Shaping an antibody interface against a DUF596 domain-containing protein

The site on this DUF596 domain-containing protein from Betaproteobacteria poses a problem of mixed chemistry. Its helices and loops place methionine, leucine and aromatic side chains beside asparagines and acidic residues, so a binder must cover greasy surface without stranding polar groups away from water. The binder here is an antibody Fv. All structures and binding outcomes that follow are predicted by computation, and none comes from an experiment.

Target sequence: MISEERYKFIVTHARGMALDVIWLYLEDDSCSYSDRQNKFLWILKRMLDARIISLAKNGSILDKPADAIINDFKKSFPEQDENVNNGMWFFLDSCPTGIGWNMPDGSIDWA

Starting design: VH: QITLKESGPTLVKPTQTLTLTCTFSGFSLSRSKMGVSWIRQPPGKALEWLASIYLLDRKFYNPSLKSRLTVTKDTSKNQVVLTMTNMDPVDTATYYCARGYRPSLDYWGQGTLVTVSS VL: DIQMTQSPSSLSTSVGDRVTITCRASQDVNTFLAWYQQKPGKAPKLLIYDAKKLQSGVASRFSGSGSGTDFTFTISSLQPEDVATYFCQQLMKNKQTFGQGTKLEIK

Predicted structure:
């Protein structure tokens, strides 16, 4: 998996942005499409568990356990890396969620 | 309300460098899902994509024109700048900037006609 | 590099008719395809994104279908205001290619 230092770097620099930015940062950290997916999902789960982010679909925050959300995401990835289209897939309906960044005042900064 | 507007010279001489500015409002390039694309259209001809710029200074260029194109941004001014070197009369076209959102160009400027002539 | 072949290049038909325009990509572009309408002297207007999703504020008589390499754009019942040139655009791999356009006229 990735180092603690690299995780903190990615979270800091992706804050306020959409899911594709996390994916883009992982390009040089990953040796395969499958490896990149696993690292992306690991980061996503860790941020969910730490309450750094919220995930939503169709305007509604997802009301299910983090592991269920991660499993849905894993099944939703395109079969081929080309179809992630350098991150553009994260904006399509076939991507299961959008991301919001939880703020200290209790609000959510939706990307 | 999302708007884009192209500005720059309307007449350029052959061999000169064209510089066009896209000034936009109602969205920000500080978000990853949004970008700005430059497209041109010679009179009565098809649209031709030139360049795009996204967050993380990610830049993409039409391969056939790559050596002549530079795209940059100034997020504090909500501007994107296109530079095209060594202009030729065949480059006479209307130049558009447009917002990239989802794989599509959902808002376009009105366009600016650039004529390349002696 | 992905070429887009659009057909027909021009079409003349009657108000109320069904209009069909096709685009073929030289390589698989999945659903990363959009359709635009352009009236003379105006910028293009987005009608369809993701091959078949209707853009907000666009009339329901417009539709798109297809994936991979073969795409179809349809106007179910042509209206006088639909006289325009229509373009497809592929957006695979963050590079963009437009079709040559289809000029639509009313008889």

Numbering runs sequentially along each chain and follows no antibody scheme. Each variant is compared with the working design, the best so far, which at first is the starting design.

The first variant combines heavy-chain S32->K and R58->L, and is predicted to weaken binding greatly. In CDR-H1, S32 hydrogen-bonds to target D20 and the backbone of target A18, while R58 in CDR-H2 lies against target L24. The variant has no reliable pose, so its contacts are unknown. Lysine may be too long for the serine's niche, but the two swaps cannot be judged separately.

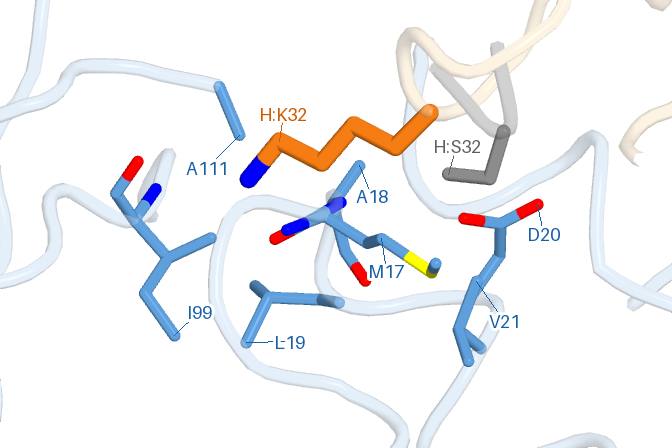
Heavy-chain S32->K is overlaid on the earlier pose, with the old side chain gray, the new one orange and target residues, including A18, D20 and V21, blue. Only one of the repeated predictions is pictured each time, with dashes for its possible hydrogen bonds; the text goes by what most predictions agree on, which may be fewer bonds.

With light-chain D50->S and K93->G, the modelled interface deteriorates sharply and no dependable binding position emerges. Beforehand, light-chain D50 touches target L92, and the backbone of light-chain K93 hydrogen-bonds to target N85. Glycine could still make that bond, but its flexibility may loosen CDR-L3. The loss of the aspartate could equally be responsible.

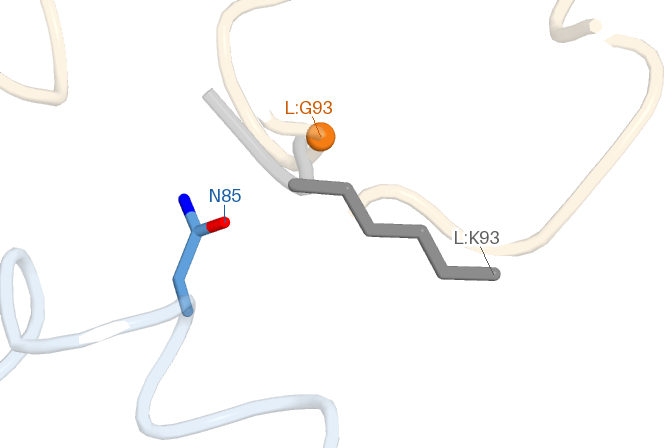
Light-chain K93->G is superimposed on the earlier pose beside target N85.

Light-chain M92->K alone is predicted to weaken binding. The methionine rests against target E82, so lysine might seem to offer a salt bridge, yet the complex can no longer be placed with confidence. A nearby opposite charge apparently does not make up for the methionine's nonpolar packing.

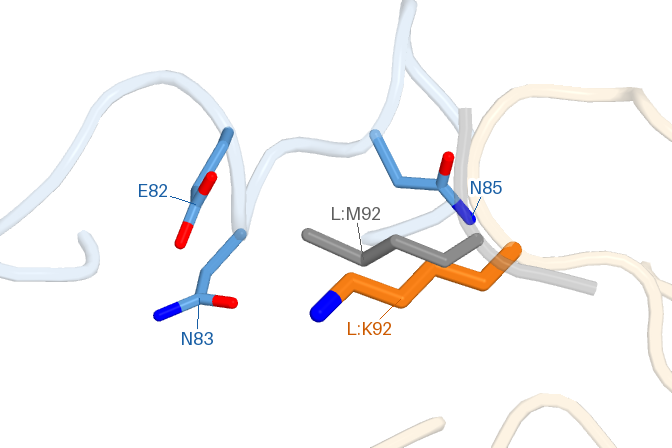
Light-chain M92->K appears with target E82, N83 and N85.

Under light-chain F32->M, the modelled interface deteriorates severely. The CDR-L1 phenylalanine covers target N83, N85 and L92, whereas the methionine variant has no trustworthy pose. Both side chains are hydrophobic, which suggests that greasiness alone is insufficient here and that shape matters.

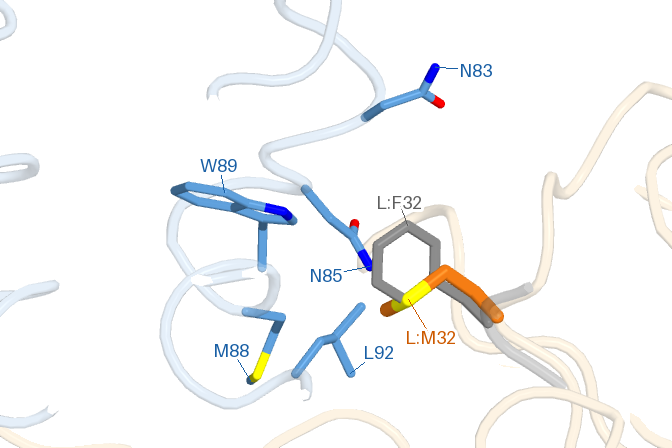
Light-chain F32->M is laid onto the earlier pose among target N83, N85, M88, W89 and L92.

Pairing light-chain N30->F with N94->P is predicted to weaken binding substantially. The first asparagine hydrogen-bonds to target N83 and the second touches target N86; after the swaps, the docking is uncertain. Phenylalanine cannot make the side-chain bond, and proline restricts the backbone and removes its amide hydrogen, so either could contribute.

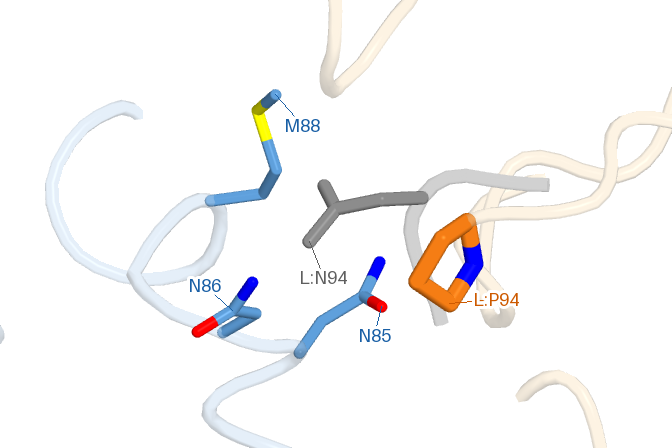
Light-chain N94->P is overlaid on the earlier pose near target N85, N86 and M88.

The next variant carries heavy-chain K33->G and light-chain L33->F, and the modelled interface improves greatly. The lysine lies against target F91 and hydrogen-bonds to the backbone of target A111, while glycine only grazes target D20 and F91. Light-chain position 33 has no consistent target contact before or after. Elsewhere, heavy-chain P103 gains contact with target M88, and heavy-chain R31 loses its salt bridge to target D109. Removing a long side chain may let the loops settle better, although an indirect effect of the phenylalanine is also possible. Both swaps enter the working design.

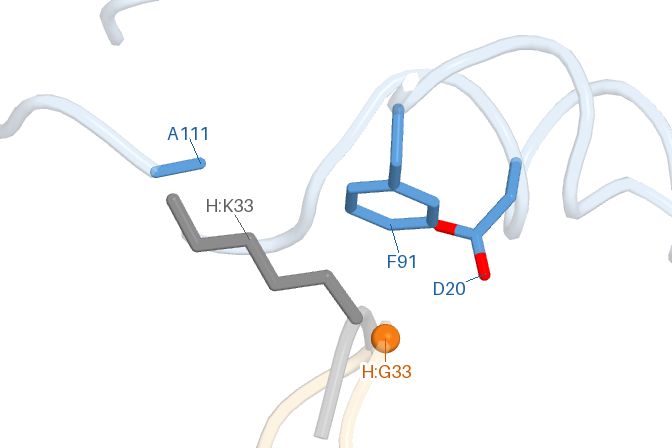
Heavy-chain K33->G is shown with target D20, F91 and A111.

Heavy-chain L56->W with light-chain D50->Y and M92->H is predicted to weaken binding markedly. The leucine meets target L24, the aspartate target L92, and the methionine target E82 and N83. Tyrosine removes a negative charge close to target D93, which ought to relieve repulsion, but no credible pose results. Crowding by the new rings is plausible, though no single swap can be blamed.

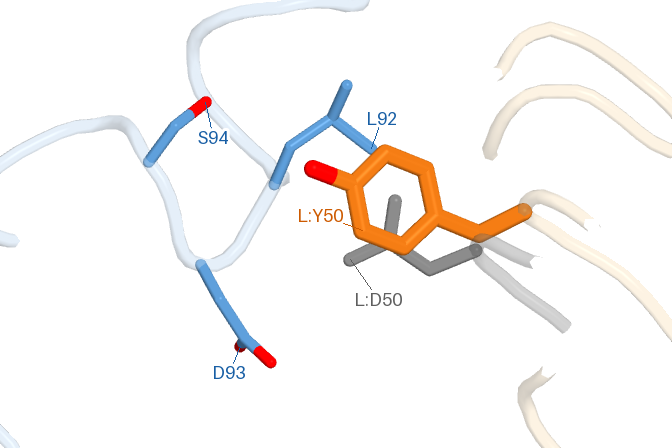
Light-chain D50->Y is drawn beside target L92, D93 and S94.

Together, light-chain N30->T, F32->N and N94->E leave predicted binding about the same. In the working design, the phenylalanine spans target N83, N85, M88, W89 and L92; asparagine replaces that packing with a hydrogen bond to target N85. Threonine sits more firmly against target N83, while glutamate gives up a backbone bond to target N85 and only brushes target N86. Gains and losses seem to balance, and the swaps are not kept.

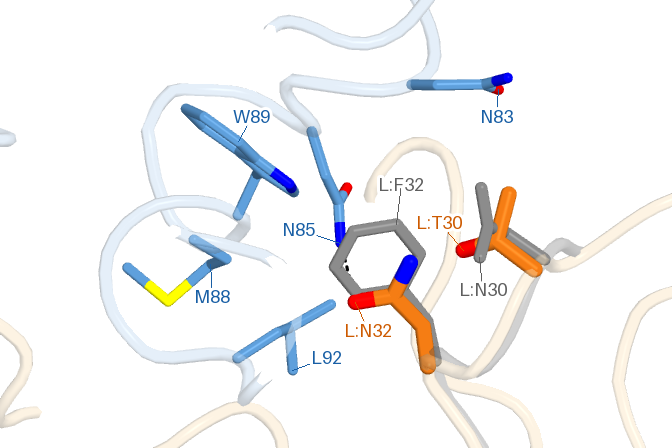
Light-chain F32->N and N30->T appear with target N83, N85, M88, W89 and L92.

When heavy-chain R31->T joins S32->D, the modelled interface deteriorates steeply and the pose becomes unreliable. The arginine by now only skims target W110 and A111, but the serine still bonds to target A18 and D20. Aspartate would put one carboxylate beside another at target D20, a likely penalty, although this pair does not isolate it.

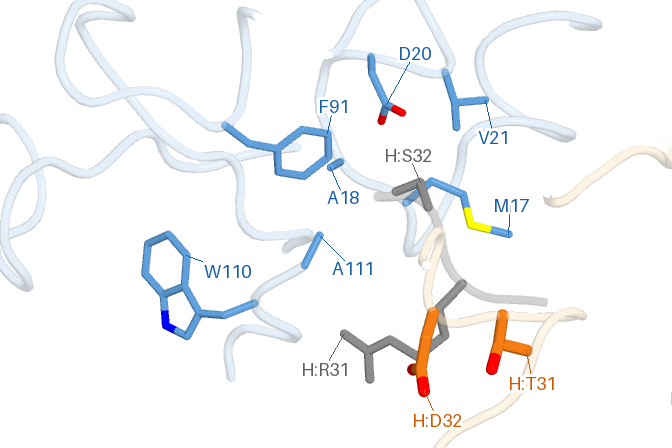
Heavy-chain S32->D and R31->T are superimposed on the earlier pose near target A18, D20, W110 and A111.

Heavy-chain G33->Y is predicted to weaken binding. Tyrosine presses against target D20, M88 and F91, where glycine makes hardly any contact, and heavy-chain R31 regains its salt bridge to target D109. However, heavy-chain S32 loses its hydrogen bonds to target A18 and D20. The added bulk appears to cost the neighbouring serine more than the new packing is worth.

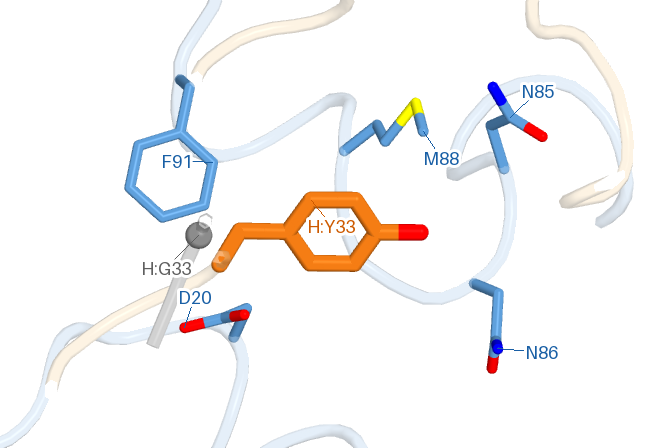
Heavy-chain G33->Y is shown among target residues including D20, M88 and F91.

With light-chain F32->K, the modelled interface deteriorates greatly. The ring's broad contact, which includes target M88, W89 and L92, gives way to an unresolved pose. Burying a charge among these nonpolar side chains is probably costly.

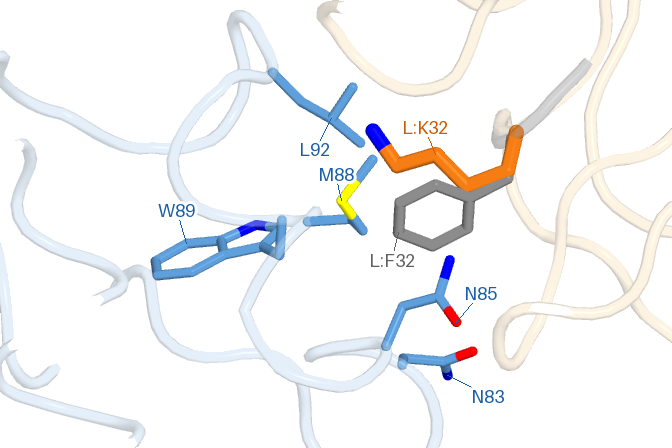
Light-chain F32->K is laid onto the earlier pose with target N83, N85, M88, W89 and L92.

A variant bearing heavy-chain L56->V and light-chain F32->L and D50->N is predicted to weaken binding drastically. These conservative swaps alter contacts with target L24, the patch around target W89, and target L92, respectively, and leave no convincing pose. Leucine may share methionine's difficulty in replacing the ring, but the other swaps cloud that inference.

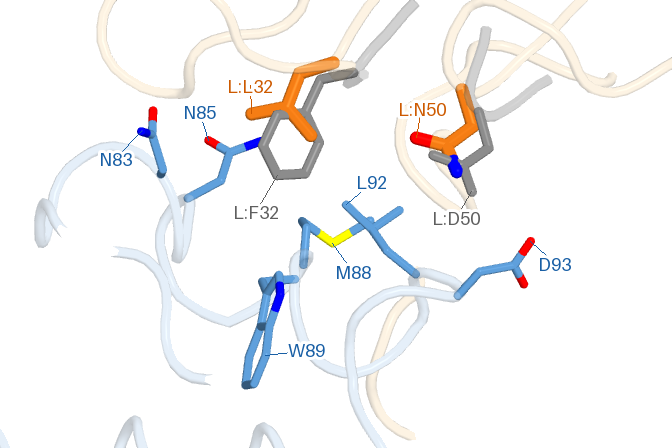
Light-chain F32->L and D50->N are drawn with target residues including N85, W89, L92 and D93.

Light-chain N30->Y is predicted to strengthen binding. The asparagine only just reaches target N83, whereas tyrosine lies against target P78, N83, W89 and L92 and hydrogen-bonds to target S94. A ring tipped with a hydroxyl seems well suited to this partly polar, partly greasy surface. Heavy-chain F60 also gains contact with target N86, and the swap joins the working design.

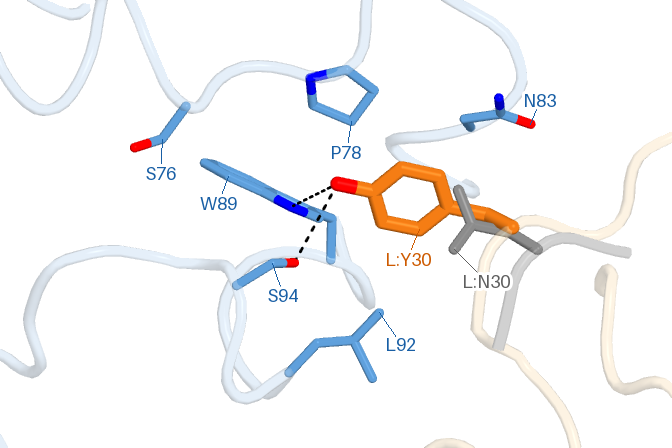
Light-chain N30->Y appears with target S76, P78, N83, W89, L92 and S94.

Heavy-chain L56->W plus light-chain Y30->L makes little difference to predicted binding. Tryptophan extends the contact with target L24 to V21 and Y25. On the light chain, leucine retains target P78 and N83 but loses target W89, L92 and the bond to S94. One change may offset the other, and neither is carried forward.

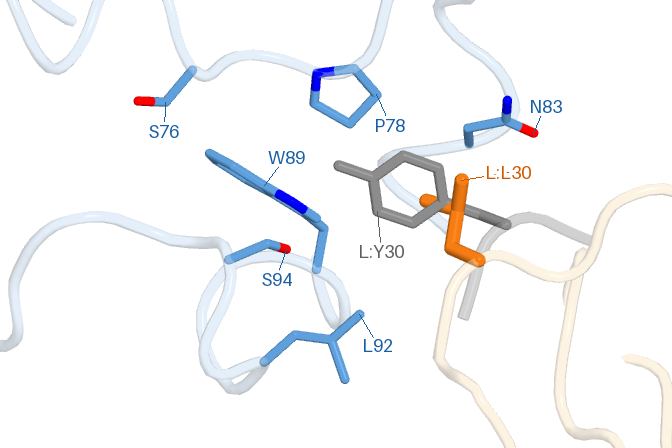
Light-chain Y30->L is shown with target S76, P78, N83, W89, L92 and S94.

With heavy-chain R58->L and P103->V, the modelled interface improves. Each position keeps its partner, target L24 for the first and target M88 for the second. Heavy-chain L56 gains target Y25, while light-chain D50 loses contact with target L92 and D93. These contacts do not clearly explain the gain or show which swap supplies it. Both pass into the working design.

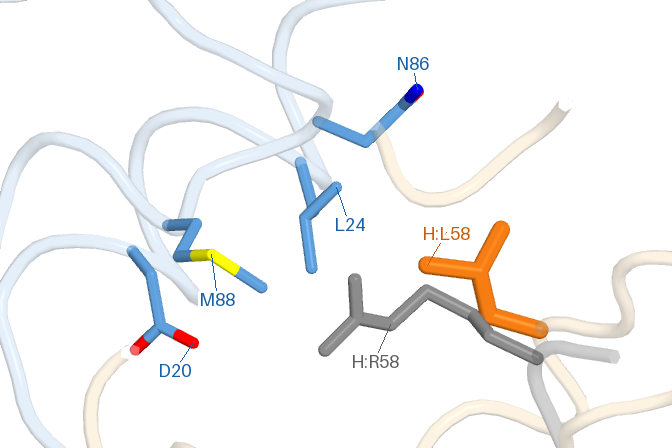
Heavy-chain R58->L is drawn near target D20, L24, N86 and M88.

Combining heavy-chain L58->R with light-chain Y30->N and K93->L is predicted to strengthen binding. The restored arginine still lies against target L24, and now forms a salt bridge with target E27 and a hydrogen bond to target N86. The asparagine only grazes target W89, L92 and S94, giving up the tyrosine's packing. Light-chain L93 loses the lysine's bond to target N86 but keeps the backbone bond to target N85 and the contact with target M88. The arginine's polar contacts and a greasier neighbour for target M88 are both plausible sources of the gain. All three swaps are kept.

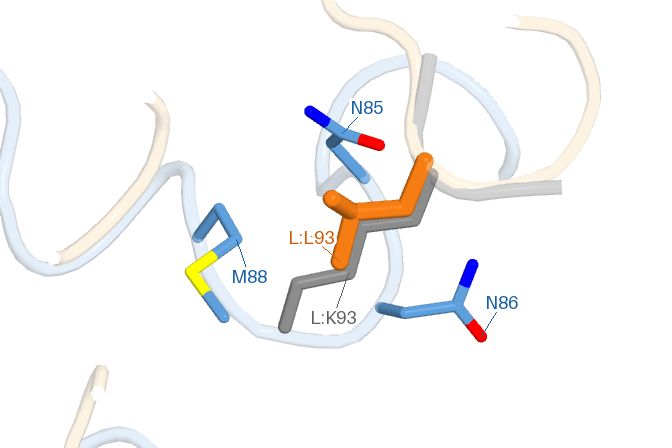
Light-chain K93->L appears beside target N85, N86 and M88.

This variant is the best overall and is predicted to bind far more strongly than the starting design. It differs from the start by heavy-chain K33->G and P103->V and light-chain L33->F and K93->L.

Final design: VH: QITLKESGPTLVKPTQTLTLTCTFSGFSLSRSGMGVSWIRQPPGKALEWLASIYLLDRKFYNPSLKSRLTVTKDTSKNQVVLTMTNMDPVDTATYYCARGYRVSLDYWGQGTLVTVSS VL: DIQMTQSPSSLSTSVGDRVTITCRASQDVNTFFAWYQQKPGKAPKLLIYDAKKLQSGVASRFSGSGSGTDFTFTISSLQPEDVATYFCQQLMLNKQTFGQGTKLEIK

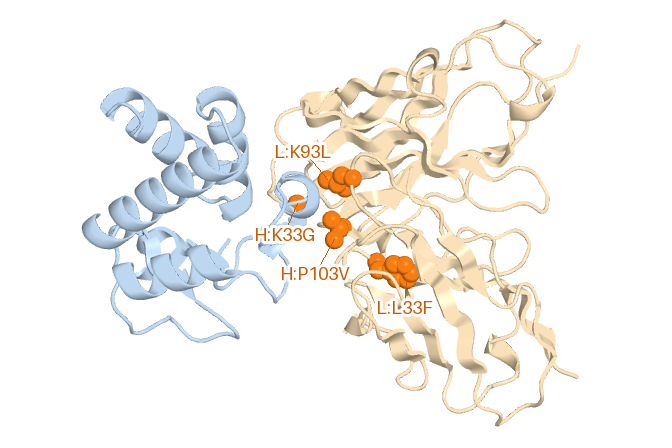
The whole final complex shows the target in pale blue and the binder in pale orange, with side chains that differ from the start as orange spheres.

The predictions favor nonpolar cover for target M88, W89 and L92, supplied by light-chain F32 and L93 and heavy-chain Y54 and V103. Heavy-chain L56 does the same for target L24 and Y25, heavy-chain R102 lies against target F91, and light-chain M92 against target E82. Around this packing, they favor well-placed polar partners: the small hydroxyl side chain of heavy-chain S32 for target A18 and D20, with glycine next to it, and the backbone of light-chain L91 and L93 for target N85. Positive side chains at heavy-chain R58 and light-chain K53 and K95 pair with target E27, D93 and E82, respectively. Light-chain position 30 is more permissive: tyrosine helps as a single swap, yet the best design does without it.

The predictions disfavor bulk at heavy-chain position 33, lysine at light-chain position 92, and methionine or lysine in place of light-chain F32, where the only tolerated replacement is asparagine accompanied by other swaps. Charged residues at heavy-chain position 32, replacements for light-chain D50, and glycine or proline in CDR-L3 also call for caution, although that evidence comes only from combined swaps.